How does a small protein grip a surface where oily side chains sit among charged ones? Covering a hydrophobic group releases water and is usually favorable, but covering a charge is costly unless it finds a partner. Our target, the large polyvalent protein-associated domain-containing protein from Ruminococcus, poses this problem at a mostly helical site. Every structure and binding outcome here is a computational prediction, and none comes from an assay.

Here is the target: MLHRDHSREKYYGGGVDKNEKYGIMNVGSEAMYRKARAGYIEPMPKKQLHKIEKAFKAQGGLIQYGEETDAYLKSKNAEAITYNDKTILLKQNPGRASVFEELIHATQYRNGENDGSYVLRLNCEIEAQKKLLRNNKAYKLTEAEVEQTKIALQQYESELKAYNEKGGD

And here is our starting minibinder, 79 residues long: DEEDEVEELLMPLFARLVLSDDDDDDDDDVNVVYRALNGGYYGDFDGEDAFERLRSIFSDLDEEDWRRIRRYLRRRRRR

The binder's first helix lies across target I52, F100, L103 and Y139, while its second reaches target K54, Q59 and T107. Each mutant is built from the best design so far, which we call the parent sequence, and compared with it. Mutations are always in the binder.

## Mutant 1

We begin with V18L, V30I and N31L. In the first helix, V18 rests against target Q48 and I52. In the second, V30 grazes target K51 and A55, and N31 grazes K54, A55 and A58.

Predicted affinity decreases sharply, so we keep the parent sequence. L18 trades target Q48 for K51 and F100, I30 meets K51, and L31 meets A58 and Q59. Farther off, binder D4 loses its salt bridge to target K131. The added bulk may shift the whole binder.

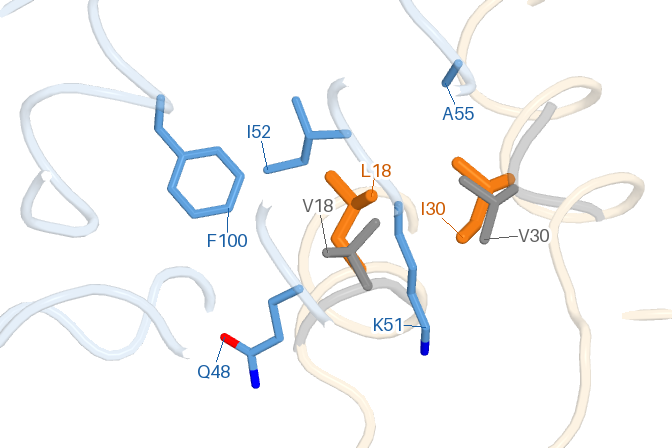
V18L and V30I with target Q48, K51, I52, A55 and F100; old side chains are gray, new ones orange and target residues blue. Dashes in these pictures mark polar contacts in a single prediction; a bond that most other predictions lack is treated as absent in the text.

## Mutant 2

Next come L19F, D27F and Y41F. L19 nestles among target Q48, R96, F100, Y139 and K140, D27 pairs with target K54, and loop residue Y41 leans on target R110.

The predicted effect is negative. F19 adds target M44 but loses the backbone hydrogen bond to K140, F27 replaces a salt bridge with packing, and F41 hardly reaches R110. Perhaps the new packing cannot repay the lost polar contacts.

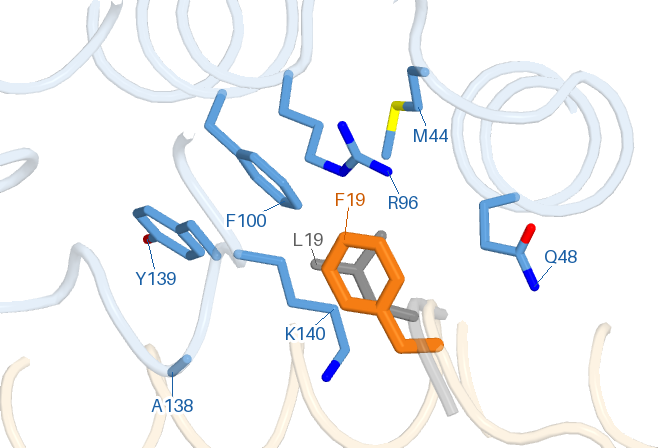
L19F amid target M44, Q48, R96, F100, Y139 and K140.

## Mutant 3

Now consider E8Y with R35L. E8 lies against target K131, forms a salt bridge with R134 and hydrogen-bonds to N135. R35 touches target Q59.

This pair is predicted to diminish binding greatly. Y8 still contacts K131 and R134, and L35 still contacts Q59, but both polar bonds at position 8 disappear. An acid plausibly suits that basic patch better, though R35L may share the blame.

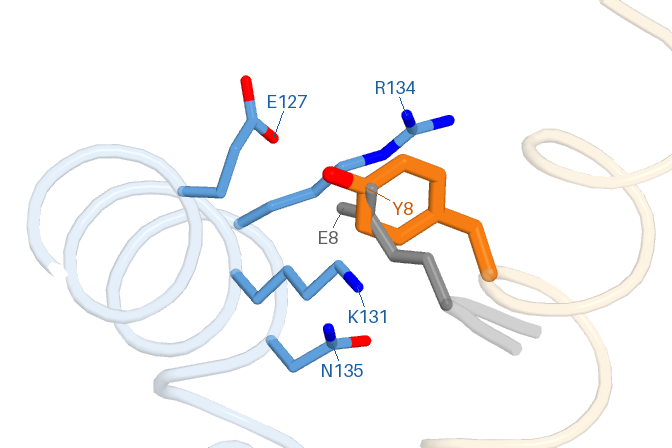
E8Y beside target E127, K131, R134 and N135.

## Mutant 4

Here we combine V18A, D25V and N38F. V18 contacts target Q48 and I52, loop residue D25 pairs with target K51, and N38 sits against target T107.

Predicted affinity is essentially unchanged, and the parent sequence stays. A18 keeps I52, V25 gives up the salt bridge, and F38 reaches target D85 and R110, with a backbone hydrogen bond to the latter. Gains and losses may cancel, or each may matter little.

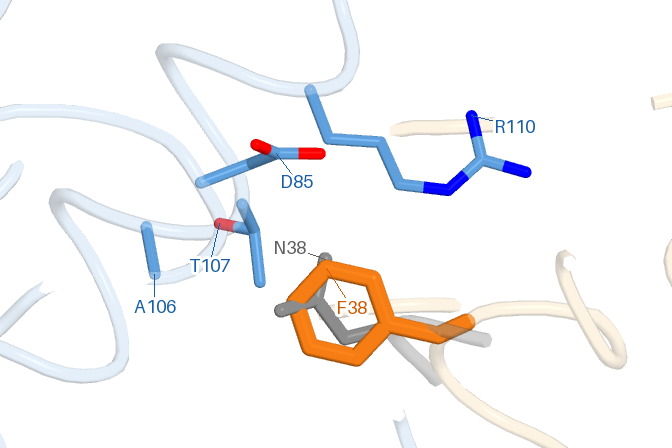
N38F with target D85, A106, T107 and R110.

## Mutant 5

What about D25W, R35Q and Y41T? The original residues engage target K51, Q59 and R110, respectively.

Predicted affinity decreases. W25 finds no lasting partner, although Q35 retains Q59 and T41 hydrogen-bonds to R110. The bridge from binder D4 to target K131 also breaks, so the cost may lie in how the binder settles overall.

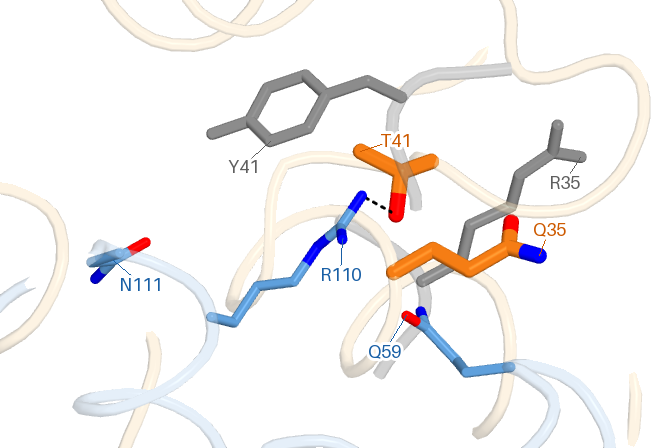
Y41T and R35Q near target Q59, R110 and N111.

## Mutant 6

This mutant carries D25E, D27R and R35V. The two aspartates form salt bridges with target K51 and K54, and R35 lies against target Q59.

The predicted effect is strongly negative. Both bridges vanish, while V35 stays on Q59. R27 now puts a positive charge beside K54, making repulsion a likely contributor.

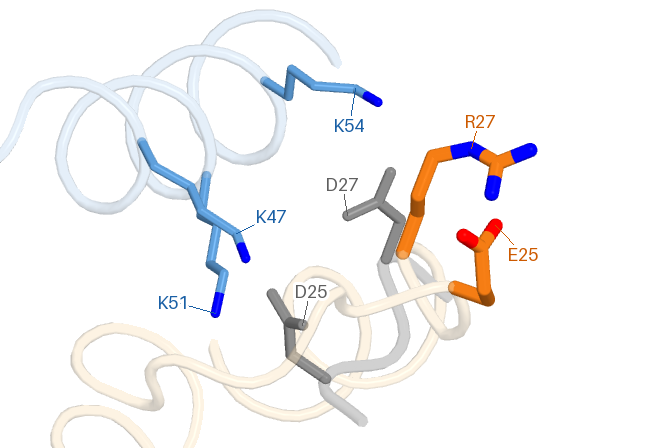
D27R and D25E alongside target K47, K51 and K54.

## Mutant 7

We now pair R35V with Y42W. R35 rests on target Q59, which loop residue Y42 only brushes.

Predicted affinity decreases steeply. V35 scarcely reaches Q59, and W42 has no stable contact. Such small local changes do not explain so large a loss. Every mutant lacking R35 has fared worse so far, though each carries other mutations too.

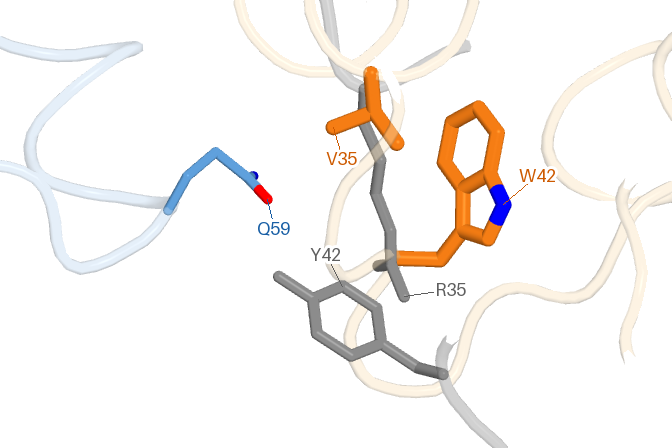
Y42W and R35V near target Q59, with the old binder laid onto the new pose.

## Mutant 8

Back in the first helix, we try M11L and L19W. M11 fits against target L103, I104 and Y139, while L19's neighbors include target F100 and Y139.

Together they are predicted to diminish binding. L11 leaves its hydrophobic partners for target K131. W19 reaches target M44 and P45 and hydrogen-bonds to the Y139 backbone, but stops packing against F100 and Y139. The original shapes probably fit this hydrophobic patch better.

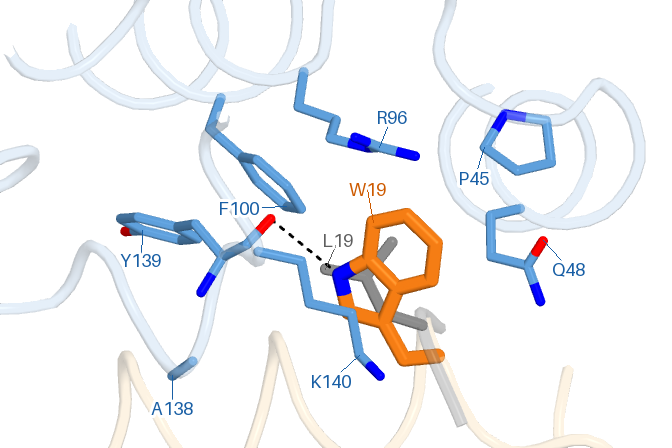
L19W among target P45, Q48, R96, F100, Y139 and K140.

## Mutant 9

Take N31I and G39P. N31 lightly touches target K54, A55 and A58, and G39, just past the second helix, skims target Q59 and R110.

The predicted effect is negative, leaving the starting design as the parent sequence. I31 settles against A55 and A58, while P39 makes no steady contact. Proline may strain a loop that flexible glycine accommodates, but we cannot separate the two mutations.

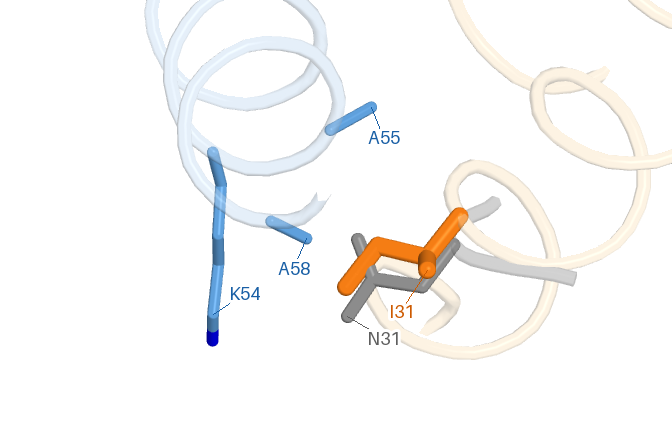
N31I with target K54, A55 and A58.

## Mutant 10

The mutations here are P12V and D26S. P12, within the first helix, touches target N135. D26, in the second, has no regular target partner.

Predicted affinity increases, and this becomes the parent sequence. V12 keeps N135 and adds target A138, while S26 remains unengaged. Valine restores the backbone NH that proline lacks, so it may steady the helix as well as extend the packing. D26S could also help by thinning a crowded run of acids.

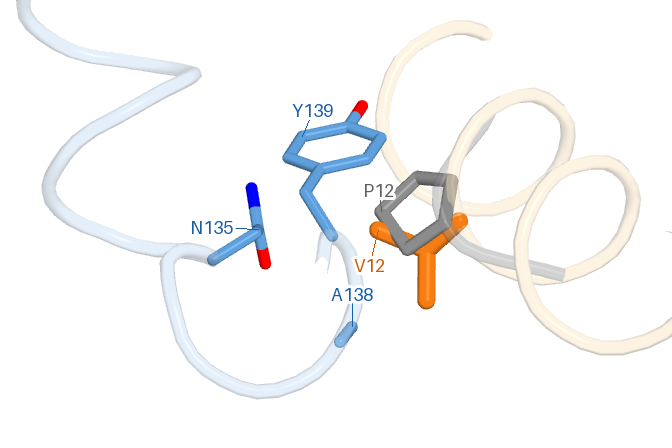
P12V beside target N135, A138 and Y139.

## Mutant 11

On this new background, we make V18A and Y42M. V18 now contacts target Q48, K51 and I52, whereas Y42 has no persistent contact.

Predicted affinity holds about level, and neither mutation is kept. A18 retains I52, M42 stays free, and binder S20 gains a backbone hydrogen bond to target K51. Once again, a small side chain seems sufficient at position 18.

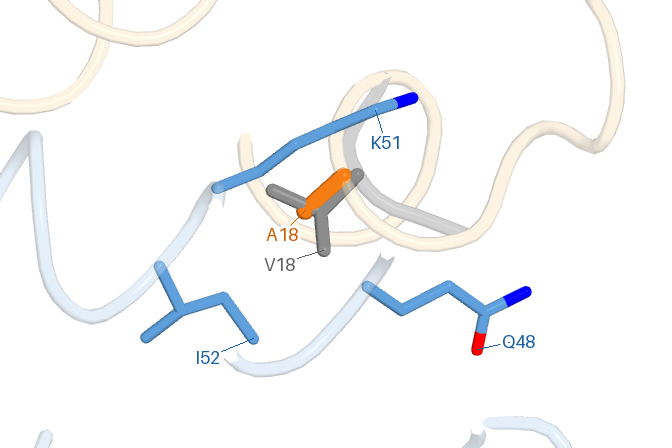
V18A with target Q48, K51 and I52.

## Mutant 12

Next we have L17M, D27Q and R79L. L17 grazes target K51, D27 pairs with target K54, and the terminal R79 brushes target R110.

The predicted effect is neutral, so the parent sequence stands. M17 and L79 make no lasting contacts. Q27 lies against K54 and hydrogen-bonds to the K51 backbone, which may compensate for the missing salt bridge.

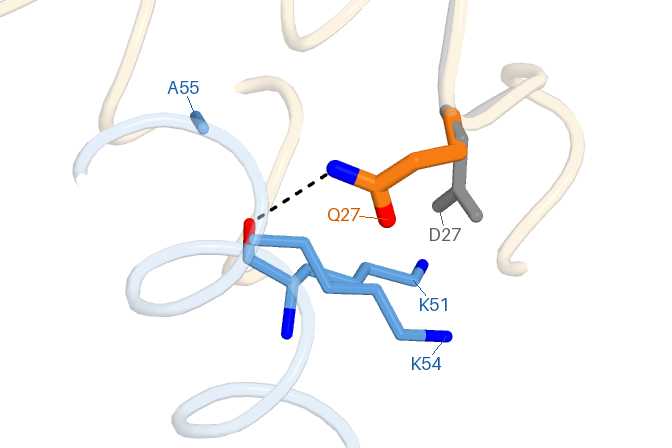
D27Q near target K51, K54 and A55.

## Mutant 13

Suppose we introduce L37Y and R79W. L37, in the second helix, makes only glancing contact with target T107, as R79 does with target R110.

There is little change in predicted binding, and we keep the parent sequence. Y37 packs against T107 and hydrogen-bonds to it, while W79 finds no partner. Binder M11 moves from target I104 to F100, so rearrangement may offset the new bond.

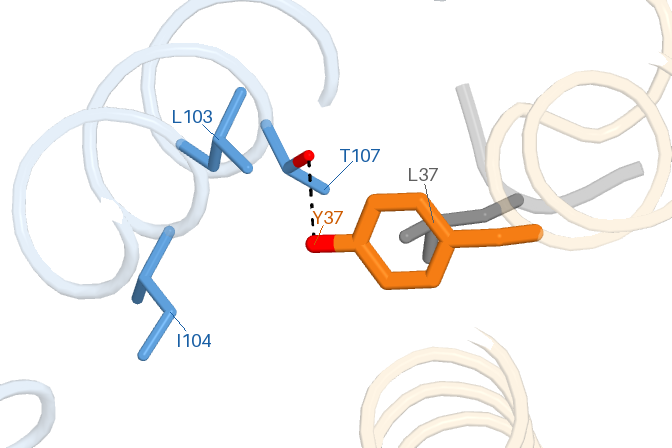
L37Y alongside target L103, I104 and T107.

## Mutant 14

We turn to F14V and S20G. F14, in the first helix, covers target I52 and A55, and loop residue S20 just reaches target Q48.

Predicted affinity stays about the same, and neither mutation carries forward. V14 only skims target F100 and G20 is unengaged, but binder S26 now hydrogen-bonds to target K51, and binder N31 meets target A55. The aromatic ring appears dispensable, perhaps because the second helix compensates.

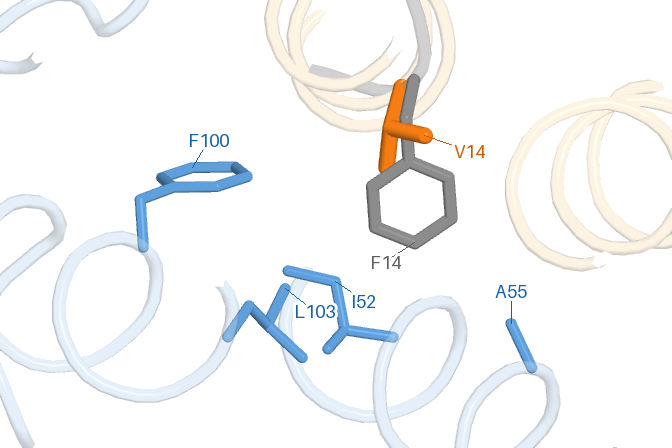
F14V with target I52, A55, F100 and L103.

## Mutant 15

Now we try V12T and R79Q. V12 sits against target N135 and A138, and R79 is at the fringe of target R110.

The predicted effect is negligible, and the parent sequence remains. T12 keeps both neighbors, while Q79 has no steady partner. Threonine resembles valine in shape, suggesting that a branched side chain can serve here even with a hydroxyl.

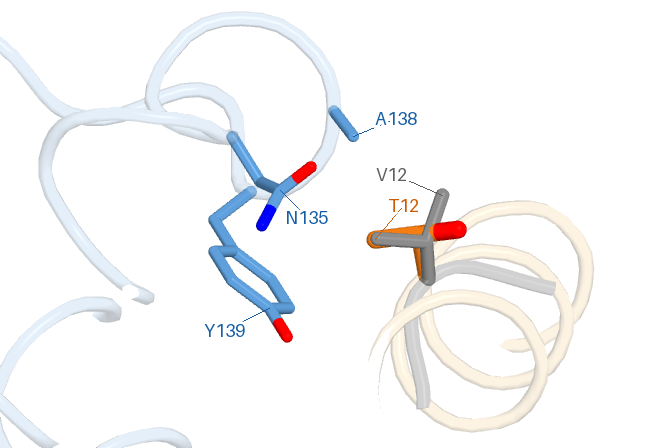
V12T beside target N135, A138 and Y139.

## Mutant 16

Consider F14I, D24Y and R76K. F14 rests on target I52 and A55, loop residue D24 has no stable contact, and binder R76, in the fourth helix, lies near the similarly charged target R110.

These mutations are predicted to boost binding, and all three are kept. I14 and K76 make no steady target contacts, and Y24 merely brushes target K51. Elsewhere, binder V12 gains target Y139, while binder S26 and N38 hydrogen-bond to target K51 and Q59, respectively. Reduced repulsion and a subtly different seating are plausible reasons, but no single mutation can take the credit.

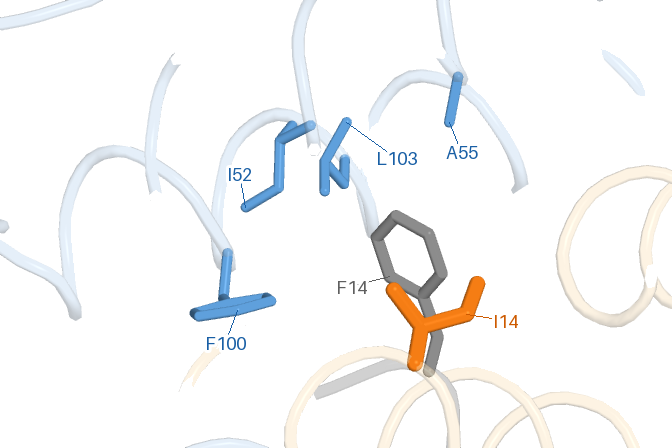
F14I with target I52, A55, F100 and L103.

## What this target wants

Mutant 16 is the best design overall, carrying P12V, F14I, D24Y, D26S and R76K. Its predicted affinity exceeds that of the start, and its interface is modelled with confidence.

Here is its sequence: DEEDEVEELLMVLIARLVLSDDDYDSDDDVNVVYRALNGGYYGDFDGEDAFERLRSIFSDLDEEDWRRIRRYLRRKRRR

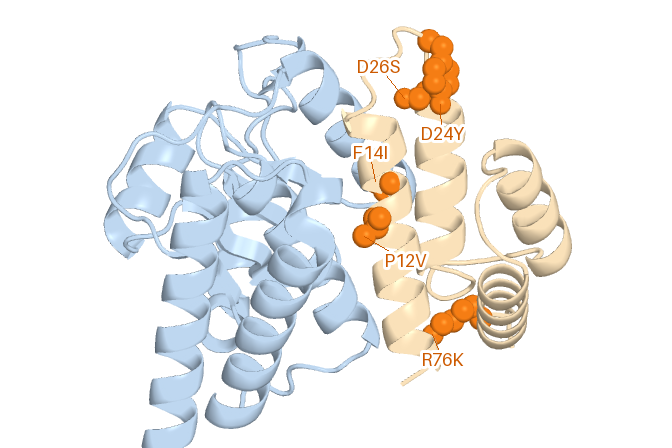
The final complex, with the target pale blue, the binder pale orange and side chains that differ from the start as orange spheres.

The predictions favor a first helix with moderately sized hydrophobic side chains. Binder M11, A15, V18 and L19 cover target I52, F100, L103, I104 and Y139, with binder Y34 packing alongside from the second helix. Valine or threonine appears preferable to proline at binder position 12, alanine is tolerated at 18, and 14 needs no aromatic ring.

Around that core, the predictions favor complementary polar groups. Binder D4 and E8 pair with target K131 and R134, and the D4 bridge is lost in every mutant whose predicted affinity decreases, possibly as a sign of altered seating. Binder S26 and D27 meet target K51 and K54, with glutamine also tolerated at 27. Binder N38, Y41, Y42 and Y72 gather around target R110, offering hydrogen bonds and aromatic packing.

Because the mutations come in groups, the warnings are tentative. The predictions favor keeping binder E8, M11, R35 and Y41, and avoiding extra bulk at 18 and 19, large aliphatic residues at 31, proline at 39, and positive charge close to target K54 or R110.